The target was the ferredoxin subunit of 3-phenylpropionate/cinnamic acid dioxygenase from Planctomycetota.

Target sequence: MEGYELVAKESEFEQDGRKEVIVDDVPVLLIKQDGKYYAIEDVCSHDGQPLTDGPIENCQITCPRHGAKFDLATGAALCMPATEGIPTYDIKIEAGEIWLCEN

Starting nanobody, numbered sequentially along the chain: QVQLQESGGGLVQAGGSLRLSCKASGITFSSYLTTWYRQAPGKERELVALITSSGRTRTVDSVKGRFTISRDNVQNTVYLEMNNLKPEDTAVYYCNAWLVLINLQYWGQGTQVTVSS

Modelled complex:
Amino acid sequence: MEGYELVAKESEFEQDGRKEVIVDDVPVLLIKQDGKYYAIEDVCSHDGQPLTDGPIENCQITCPRHGAKFDLATGAALCMPATEGIPTYDIKIEAGEIWLCEN
Amino acid sequence: QVQLQESGGGLVQAGGSLRLSCKASGITFSSYLTTWYRQAPGKERELVALITSSGRTRTVDSVKGRFTISRDNVQNTVYLEMNNLKPEDTAVYYCNAWLVLINLQYWGQGTQVTVSS
């Protein structure tokens, strides 16, 4: 699959959850929430550090350090201190495999 | 011993340009996610720009079009070219190299950039 990298299997997500994965040596957070997959660049637009342990509520992840919130589907910044969104990744699922490509 | 050494900072008038350099020893930048950060007085450290091992770049919107990150694999050096500098760009600029697989980060000592009006 051109431009896509294999990062996980669907069998790893029998329940909702998150997995740290790597695309192009960049940290990416792969999330299953309410049966849907999301993938965001795990680099906060405010301080450049990971969002990995941030709470997920209402399709939003909150930076654990300063409370910046980002929409999982679009990467959009939803509150201060973040004013800029974060990249999201395109997701393809084929034969039980999860593949990511940068948008 | 891994060391990252920033250079190229200094005092410049608004509208001016500087090029920061980050030279590495003990690692090869082409295998790392390399990031420029800055920290202004009384503020927290913030992301400025990053370059991936493959050479893809990301620059925050506040400096987009003015700052450019690049890498020279022969010199093992990452650059931040800063154009049309503004007083709000005044900060200590830090180079960071991150080996994401093992969550290992290295930091430089920082270089001061001061933009006078």

Every structure and outcome here was predicted by computer, and no binding was measured.

The first step, R56N in the nanobody's CDR2, was expected to hurt badly. Arg56 had formed salt bridges with the target's Asp24, Glu41 and Glu102. Asparagine is shorter and neutral, so it probably could neither reach across this acidic cluster nor offset its charge. The variant could not be placed reliably on the target, and the starting design remained the incumbent, the best so far.

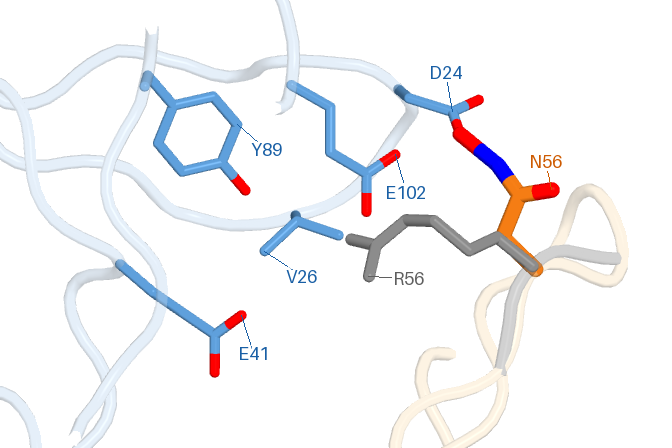
R56N near the target's Asp24, Glu41 and Glu102, with the old side chain in gray, the new one in orange and target residues in blue. Here and below, any dashes link polar atoms that lie close in one sampled model; some don't hold up in repeat predictions, and the text doesn't count them.

Next came L33I in CDR1, which was expected to hurt. Leu33 had only grazed the target's Asp25, Val26 and Pro27, yet with isoleucine the binding mode became uncertain. Such light contacts did not explain the loss, though isoleucine branches closer to the backbone and may have fitted the loop differently. Leucine stayed.

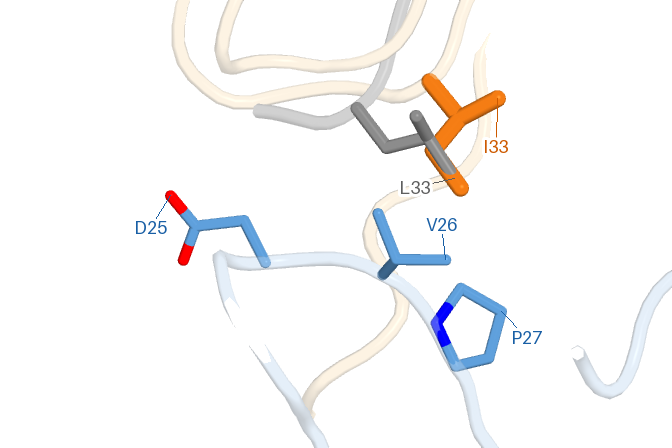
L33I beside the target's Asp25, Val26 and Pro27.

With R56H, the prediction was that the change would hurt severely. Histidine is mostly uncharged at neutral pH and lacks arginine's reach, making it a poor candidate to inherit the salt bridges to the target's Asp24, Glu41 and Glu102. No dependable complex emerged, and the incumbent stood.

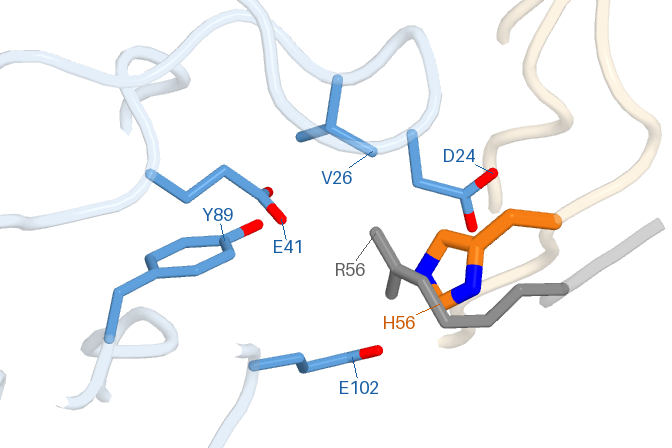
R56H with the target's Asp24, Glu41 and Glu102.

Step four, L101K in CDR3, was expected to help. Lysine rested against the target's Ile22 just as leucine had, which its long hydrocarbon stem allows. Elsewhere, the binder's Leu33 settled against the target's Pro27, and its Leu47 against Ser45. A positive charge may have suited this acidic target, although the lysine formed no salt bridge. This variant became the incumbent.

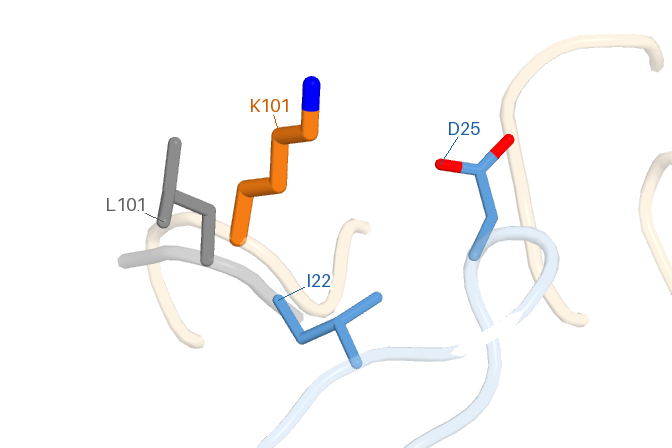
L101K near the target's Ile22 and Asp25.

S30V, S31H and T34M, made together in CDR1, were expected to help as a set. Positions 30 and 34 had no lasting contact with the target before or after, and His31 brushed the target's Asp25 much as serine had. The gains lay elsewhere: the binder's Arg58 met the target's Val43, and its Gln105 hydrogen-bonded to Gln49. The benefit may have been indirect and could not be assigned to any one change. All three were carried forward.

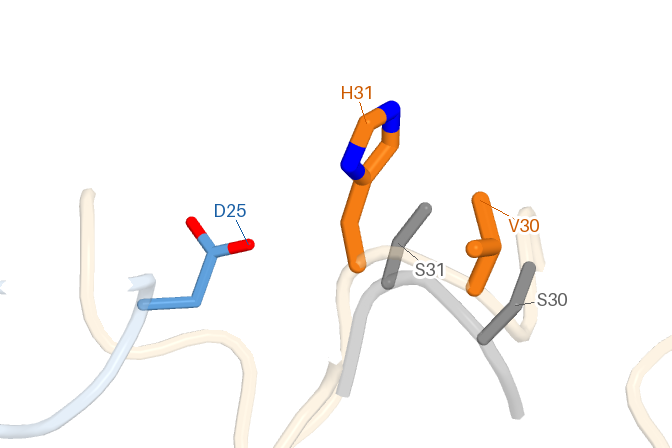
S31H and S30V, shown with the target's Asp25.

The sixth step combined T52A and S54L in CDR2 with K101Q in CDR3, and was expected to hurt. Thr52 had nestled against the target's Val26, whereas the smaller alanine only skimmed Val26 and Asp24. Leu54 leaned on the target's Asp24 but had no hydroxyl to keep serine's hydrogen bond. Gln101 still touched Ile22, without the charge. The binder's Leu47, Arg58 and Val100 also lost contacts. Any of the three changes could have been responsible, and none was kept.

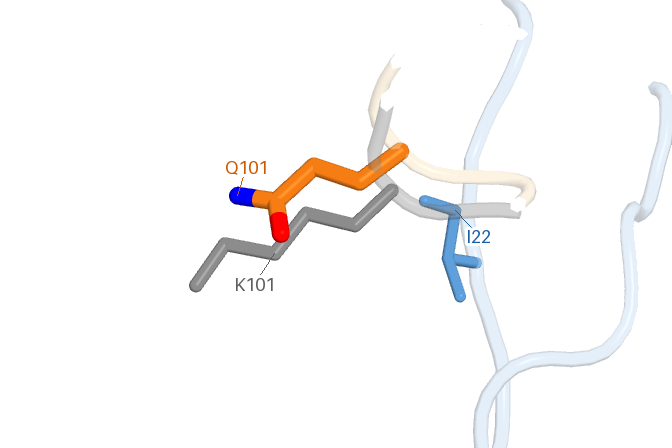
K101Q next to the target's Ile22.

L33I was then tried on the current incumbent, where it was expected to hurt a great deal. Like leucine, isoleucine lay lightly against the target's Asp25 and Pro27, and it also grazed Val26. Farther away, the binder's Trp98 gained contact with the target's Val43, but Arg56 lost a hydrogen bond to Tyr89, Arg58 left Val43 and Val100 left Val26. The altered branching seemed to disturb the fit of neighboring loops, and the change was dropped.

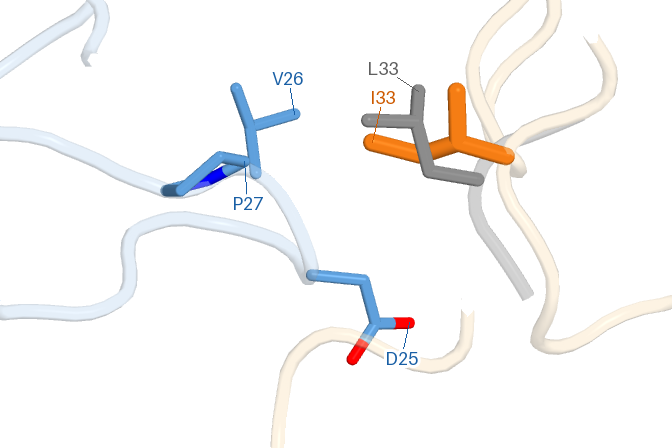
L33I and the target's Asp25, Val26 and Pro27.

Together, H31I, M34T and K101Y were expected to hurt. Ile31 stayed at the fringe of the target's Asp25, and Thr34, like methionine, made no consistent contact. Tyr101 kept the contact with Ile22 and added packing and a hydrogen bond to Asp25, while the binder's Arg56 lost its bond to the target's Tyr89. A richer set of contacts at one position evidently did not guarantee a better design. The incumbent was unchanged.

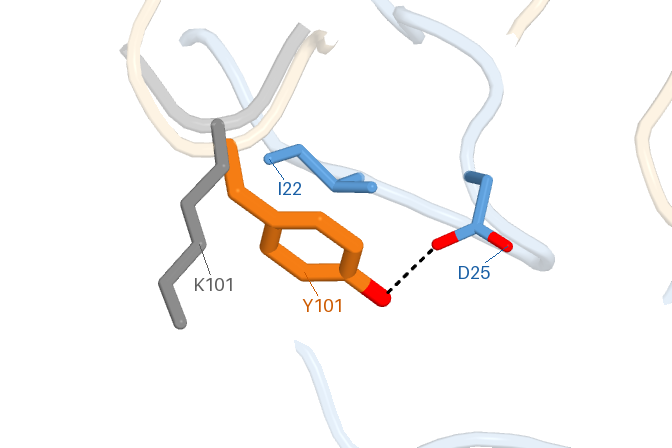
K101Y with the target's Ile22 and Asp25.

For step nine, V100A in CDR3, the forecast was that it would help. Valine had pressed against the target's Ile22, Asp25, Val26 and Pro27, and alanine retained just Ile22 and Pro27. Meanwhile, the binder's His31 gained a hydrogen bond to Asp25 and its Trp98 reached Val43, although Arg58 lost touch with the target's Ile86. The smaller side chain plausibly gave its neighbors room to settle. This design took over as the incumbent.

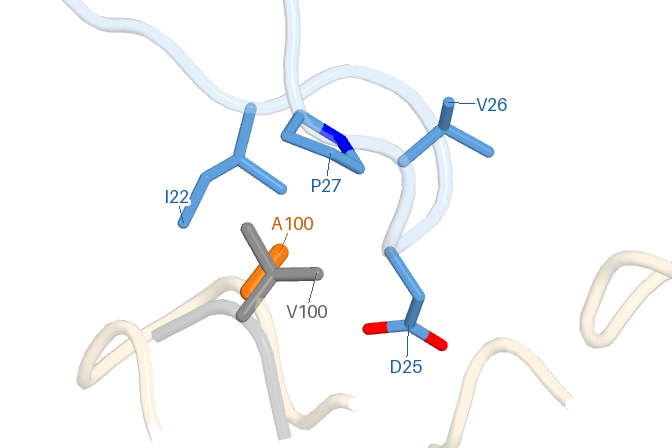
V100A among the target's Ile22, Asp25, Val26 and Pro27.

L33I returned in this new background and was expected to hurt heavily. Both side chains sat against the target's Pro27, so the direct contact offered no explanation. The binder's Tyr37 gained a hydrogen bond to the backbone of the target's Asp47, but its Leu47 lost both the contact with Ser45 and a backbone-to-backbone bond with His46. Arg56 again let go of Tyr89. Shape appeared to matter here beyond hydrophobicity, and Leu33 was retained.

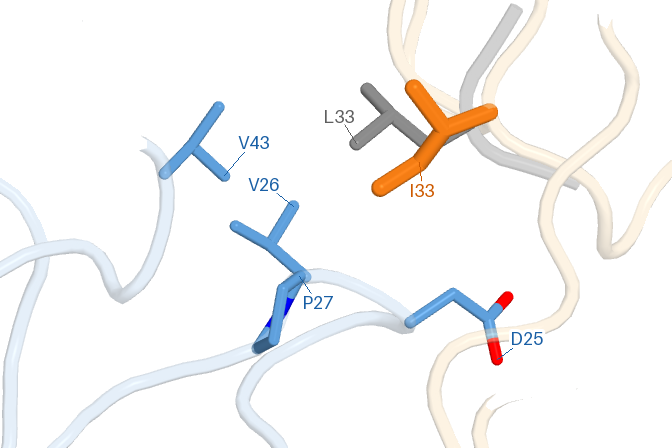
L33I near the target's Asp25, Val26, Pro27 and Val43.

A large penalty was predicted for S53D, R58Y and A100L, a trio expected to hurt. In CDR2, Ser53 had hydrogen-bonded to the target's Asp25 and the backbone of Asp24, where an aspartate would face like charges. Arg58 had formed a salt bridge with the target's Glu41, which tyrosine cannot do. Leu100 added bulk where trimming had just been favored. The variant found no convincing placement, so these remained possible causes only, and it was discarded.

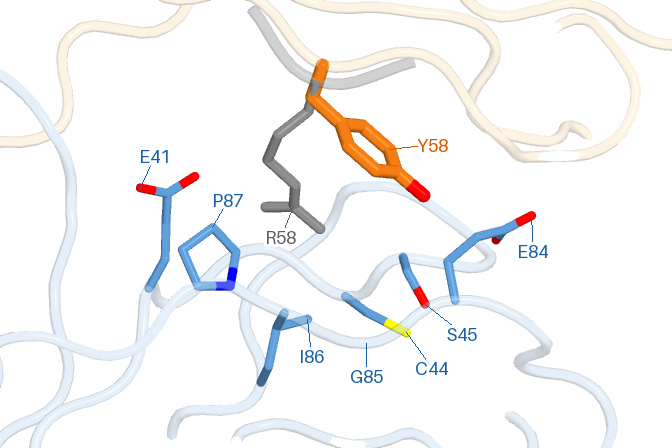
R58Y overlaid on the earlier design's pose, near the target's Glu41, Glu84 and Pro87.

Step twelve, L50V in CDR2, was expected to hurt considerably. Leu50 had made a hydrophobic contact with the target's Val43, and valine, a carbon shorter, no longer held it. The binder's Leu33 also came away from Pro27, its Ala100 left Ile22, and its Leu47 lost the backbone bond to His46. Leucine's reach probably helped seat the whole binding face. The incumbent held.

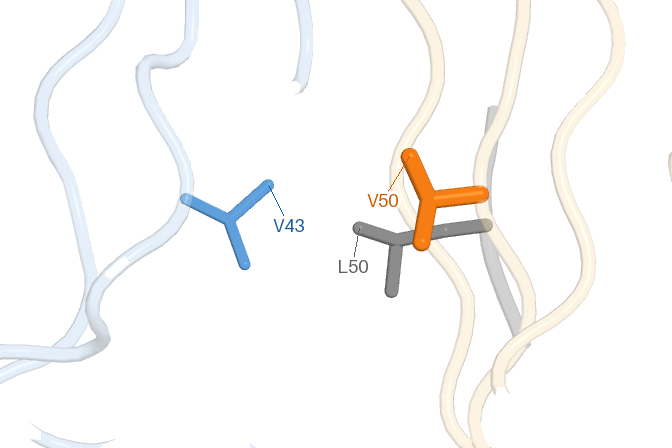
L50V opposite the target's Val43.

L50M, S53K and R56K, all in CDR2, were expected to hurt greatly. They replaced the leucine touching the target's Val43, the serine bonded to Asp24 and Asp25, and the arginine linking Glu41, Glu102 and Tyr89. Lysine preserves the charge at 56 but lacks arginine's broad, flat hydrogen-bonding head. The complex was too uncertain to separate the effects, though added positive charge was clearly no guarantee against this acidic surface. The set was rejected.

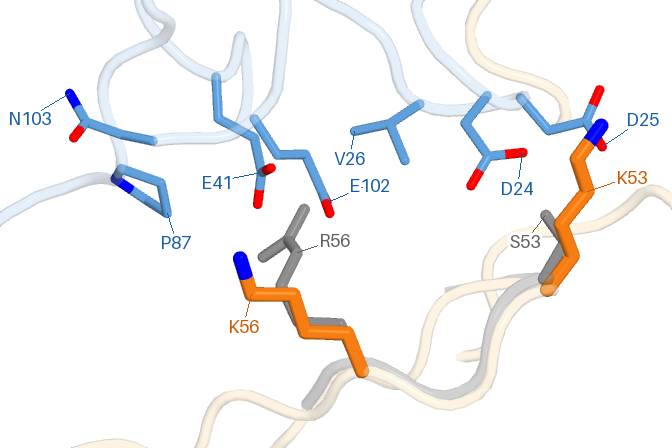
R56K and S53K superimposed on the earlier design's pose, with the target's Asp24, Asp25, Glu41 and Glu102.

The combination of L50V, R58H and K101I was expected to hurt by a wide margin. Val50 again fell short of the target's Val43. Arg58 had paired with Glu41, bonded to the backbone of Val43 and lain against Pro87, whereas histidine turned to the target's Glu84 and the backbone of Ser45. Ile101 hardly reached Ile22, and the binder's framework contacts shifted toward the target's Asp47. Since L50V had been costly alone, the share of the other two changes was unclear. None was adopted.

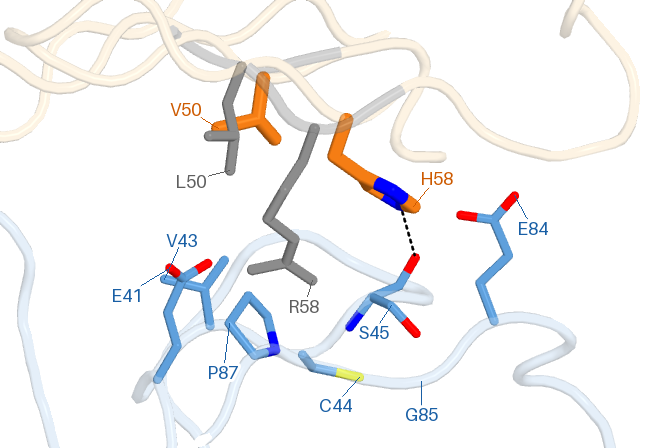
R58H and L50V with the target's Glu41, Val43, Ser45 and Glu84.

In step fifteen, S53K, S54L and R58K were expected to hurt sharply. Both serines had offered small hydroxyl groups to the target's loop at Asp24 and Asp25, and both gave way to much larger side chains. Lys58 kept a positive charge but may not have matched arginine's simultaneous hold on the target's Glu41 and the Val43 backbone. No trustworthy arrangement was predicted, and the incumbent remained.

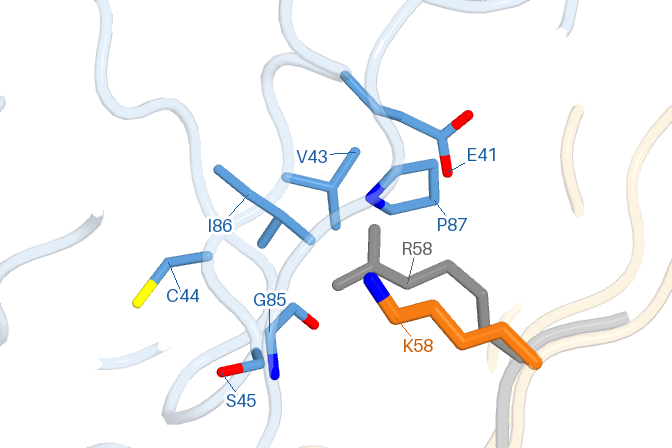
R58K laid over the earlier design's pose, near the target's Glu41, Val43 and Pro87.

W98K in CDR3 was expected to hurt substantially. The tryptophan's rings had spanned the target's Pro27, Val43 and Pro50. A thin, charged lysine would cover little of this nonpolar patch and would be costly to bury there, which probably explained why the binder no longer found a clear position. Trp98 stayed.

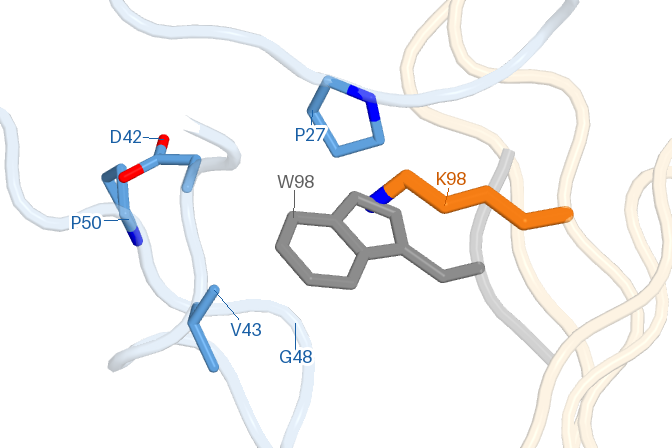
W98K facing the target's Pro27, Val43 and Pro50.

Reversing a charge with R56D was expected to hurt badly. In the incumbent, Arg56 formed salt bridges with the target's Glu41 and Glu102 and a hydrogen bond with Tyr89. Aspartate is too short to take over that role and would probably be repelled by the glutamates. As with asparagine and histidine, the complex was left poorly defined, and arginine was kept.

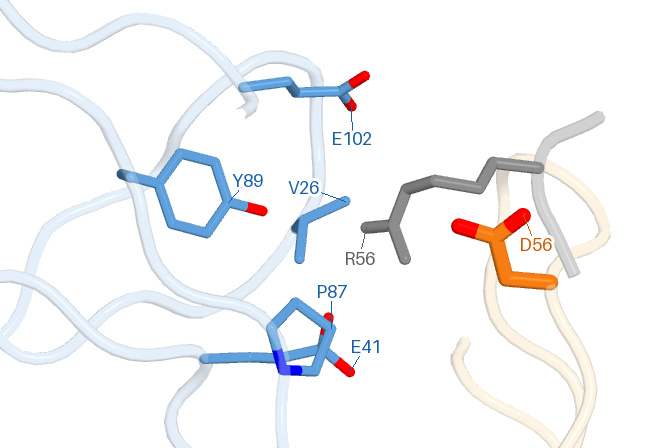
R56D with the target's Glu41, Tyr89 and Glu102.

Step eighteen, S54D, was expected to hurt severely. Ser54 had hydrogen-bonded to the target's Asp24, so the change swapped a hydrogen-bond donor for a negative charge next to another one. Repulsion was a likely cause, though the predicted complex was too unreliable to show it. The change was not carried forward.

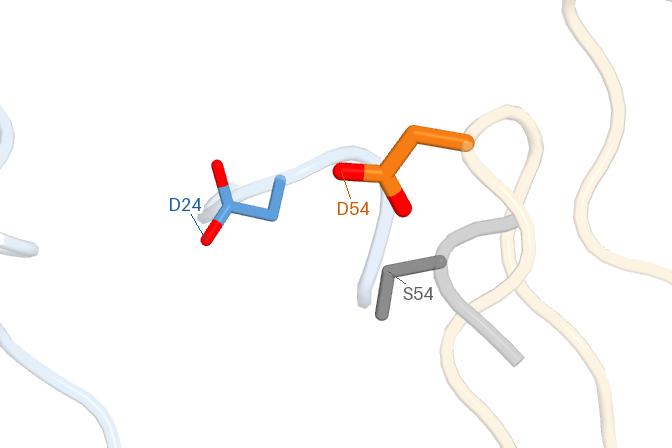
S54D beside the target's Asp24.

S53V, S54R and R56P were jointly expected to hurt a great deal. Val53 still touched the target's Asp25 but lost serine's hydrogen bonds. Arg54 gained a salt bridge to Asp24, while Pro56 merely grazed Glu102, giving up the links to Glu41, Glu102 and Tyr89. The binder's Leu33, Leu47 and Val60 lost contacts too, as its framework shifted toward the target's Asp47. The new salt bridge apparently could not make up for all this, and the incumbent stood.

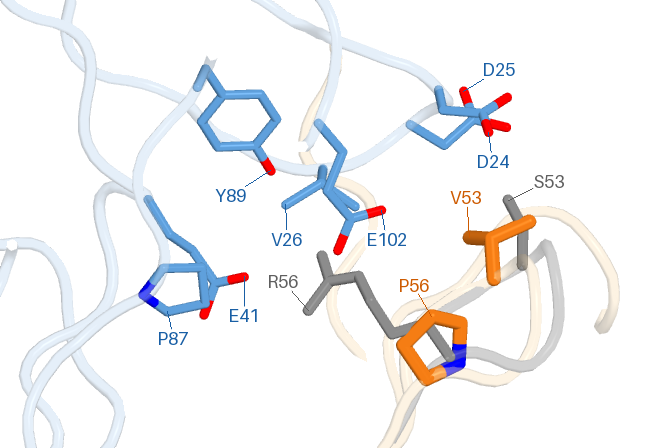
R56P and S53V near the target's Asp24, Asp25, Glu41, Tyr89 and Glu102.

The best design overall was the one from step nine, carrying S30V, S31H, T34M, V100A and L101K. It was predicted to be a large improvement on the start, with moderate confidence in its interface.

Final sequence: QVQLQESGGGLVQAGGSLRLSCKASGITFVHYLMTWYRQAPGKERELVALITSSGRTRTVDSVKGRFTISRDNVQNTVYLEMNNLKPEDTAVYYCNAWLAKINLQYWGQGTQVTVSS

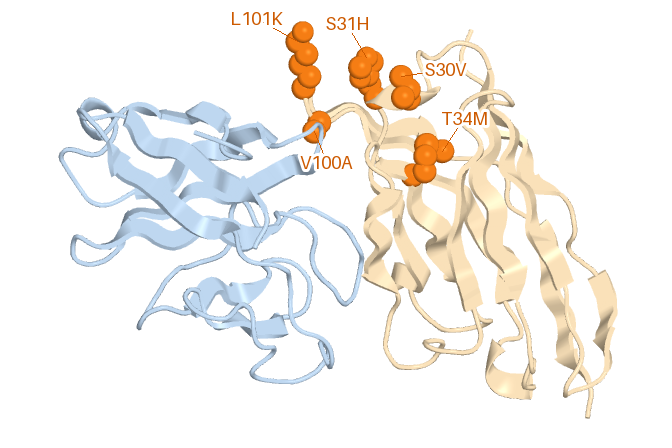
The final complex, with the target in pale blue, the binder in pale orange and the side chains that differ from the start as orange spheres.

Against this target, the predictions favored a binder that matched acidic patches with well-placed donors and nonpolar patches with side chains of the right shape. Arginine at binder position 56, facing the target's Glu41, Glu102 and Tyr89, had the strongest support. Arg58 shared Glu41, while Ser53, Ser54 and His31 hydrogen-bonded to the loop at Asp24 and Asp25, although positions 31, 53 and 58 were only ever changed alongside others. The framework's Tyr37, Glu44 and Leu47 held the target's Ser45 to Gln49 stretch and His66, but were never varied.

Over the target's Pro27, Val43 and Pro50, the predictions favored the broad rings of Trp98 and leucines at 33 and 50. Beside its Ile22, they preferred a small alanine at 100 and lysine over leucine at 101. They argued against replacing Arg56, putting an acid next to the target's Asp24, swapping Trp98 for a charged residue, and trading either Leu33 or Leu50 for a side chain that branches closer to the backbone.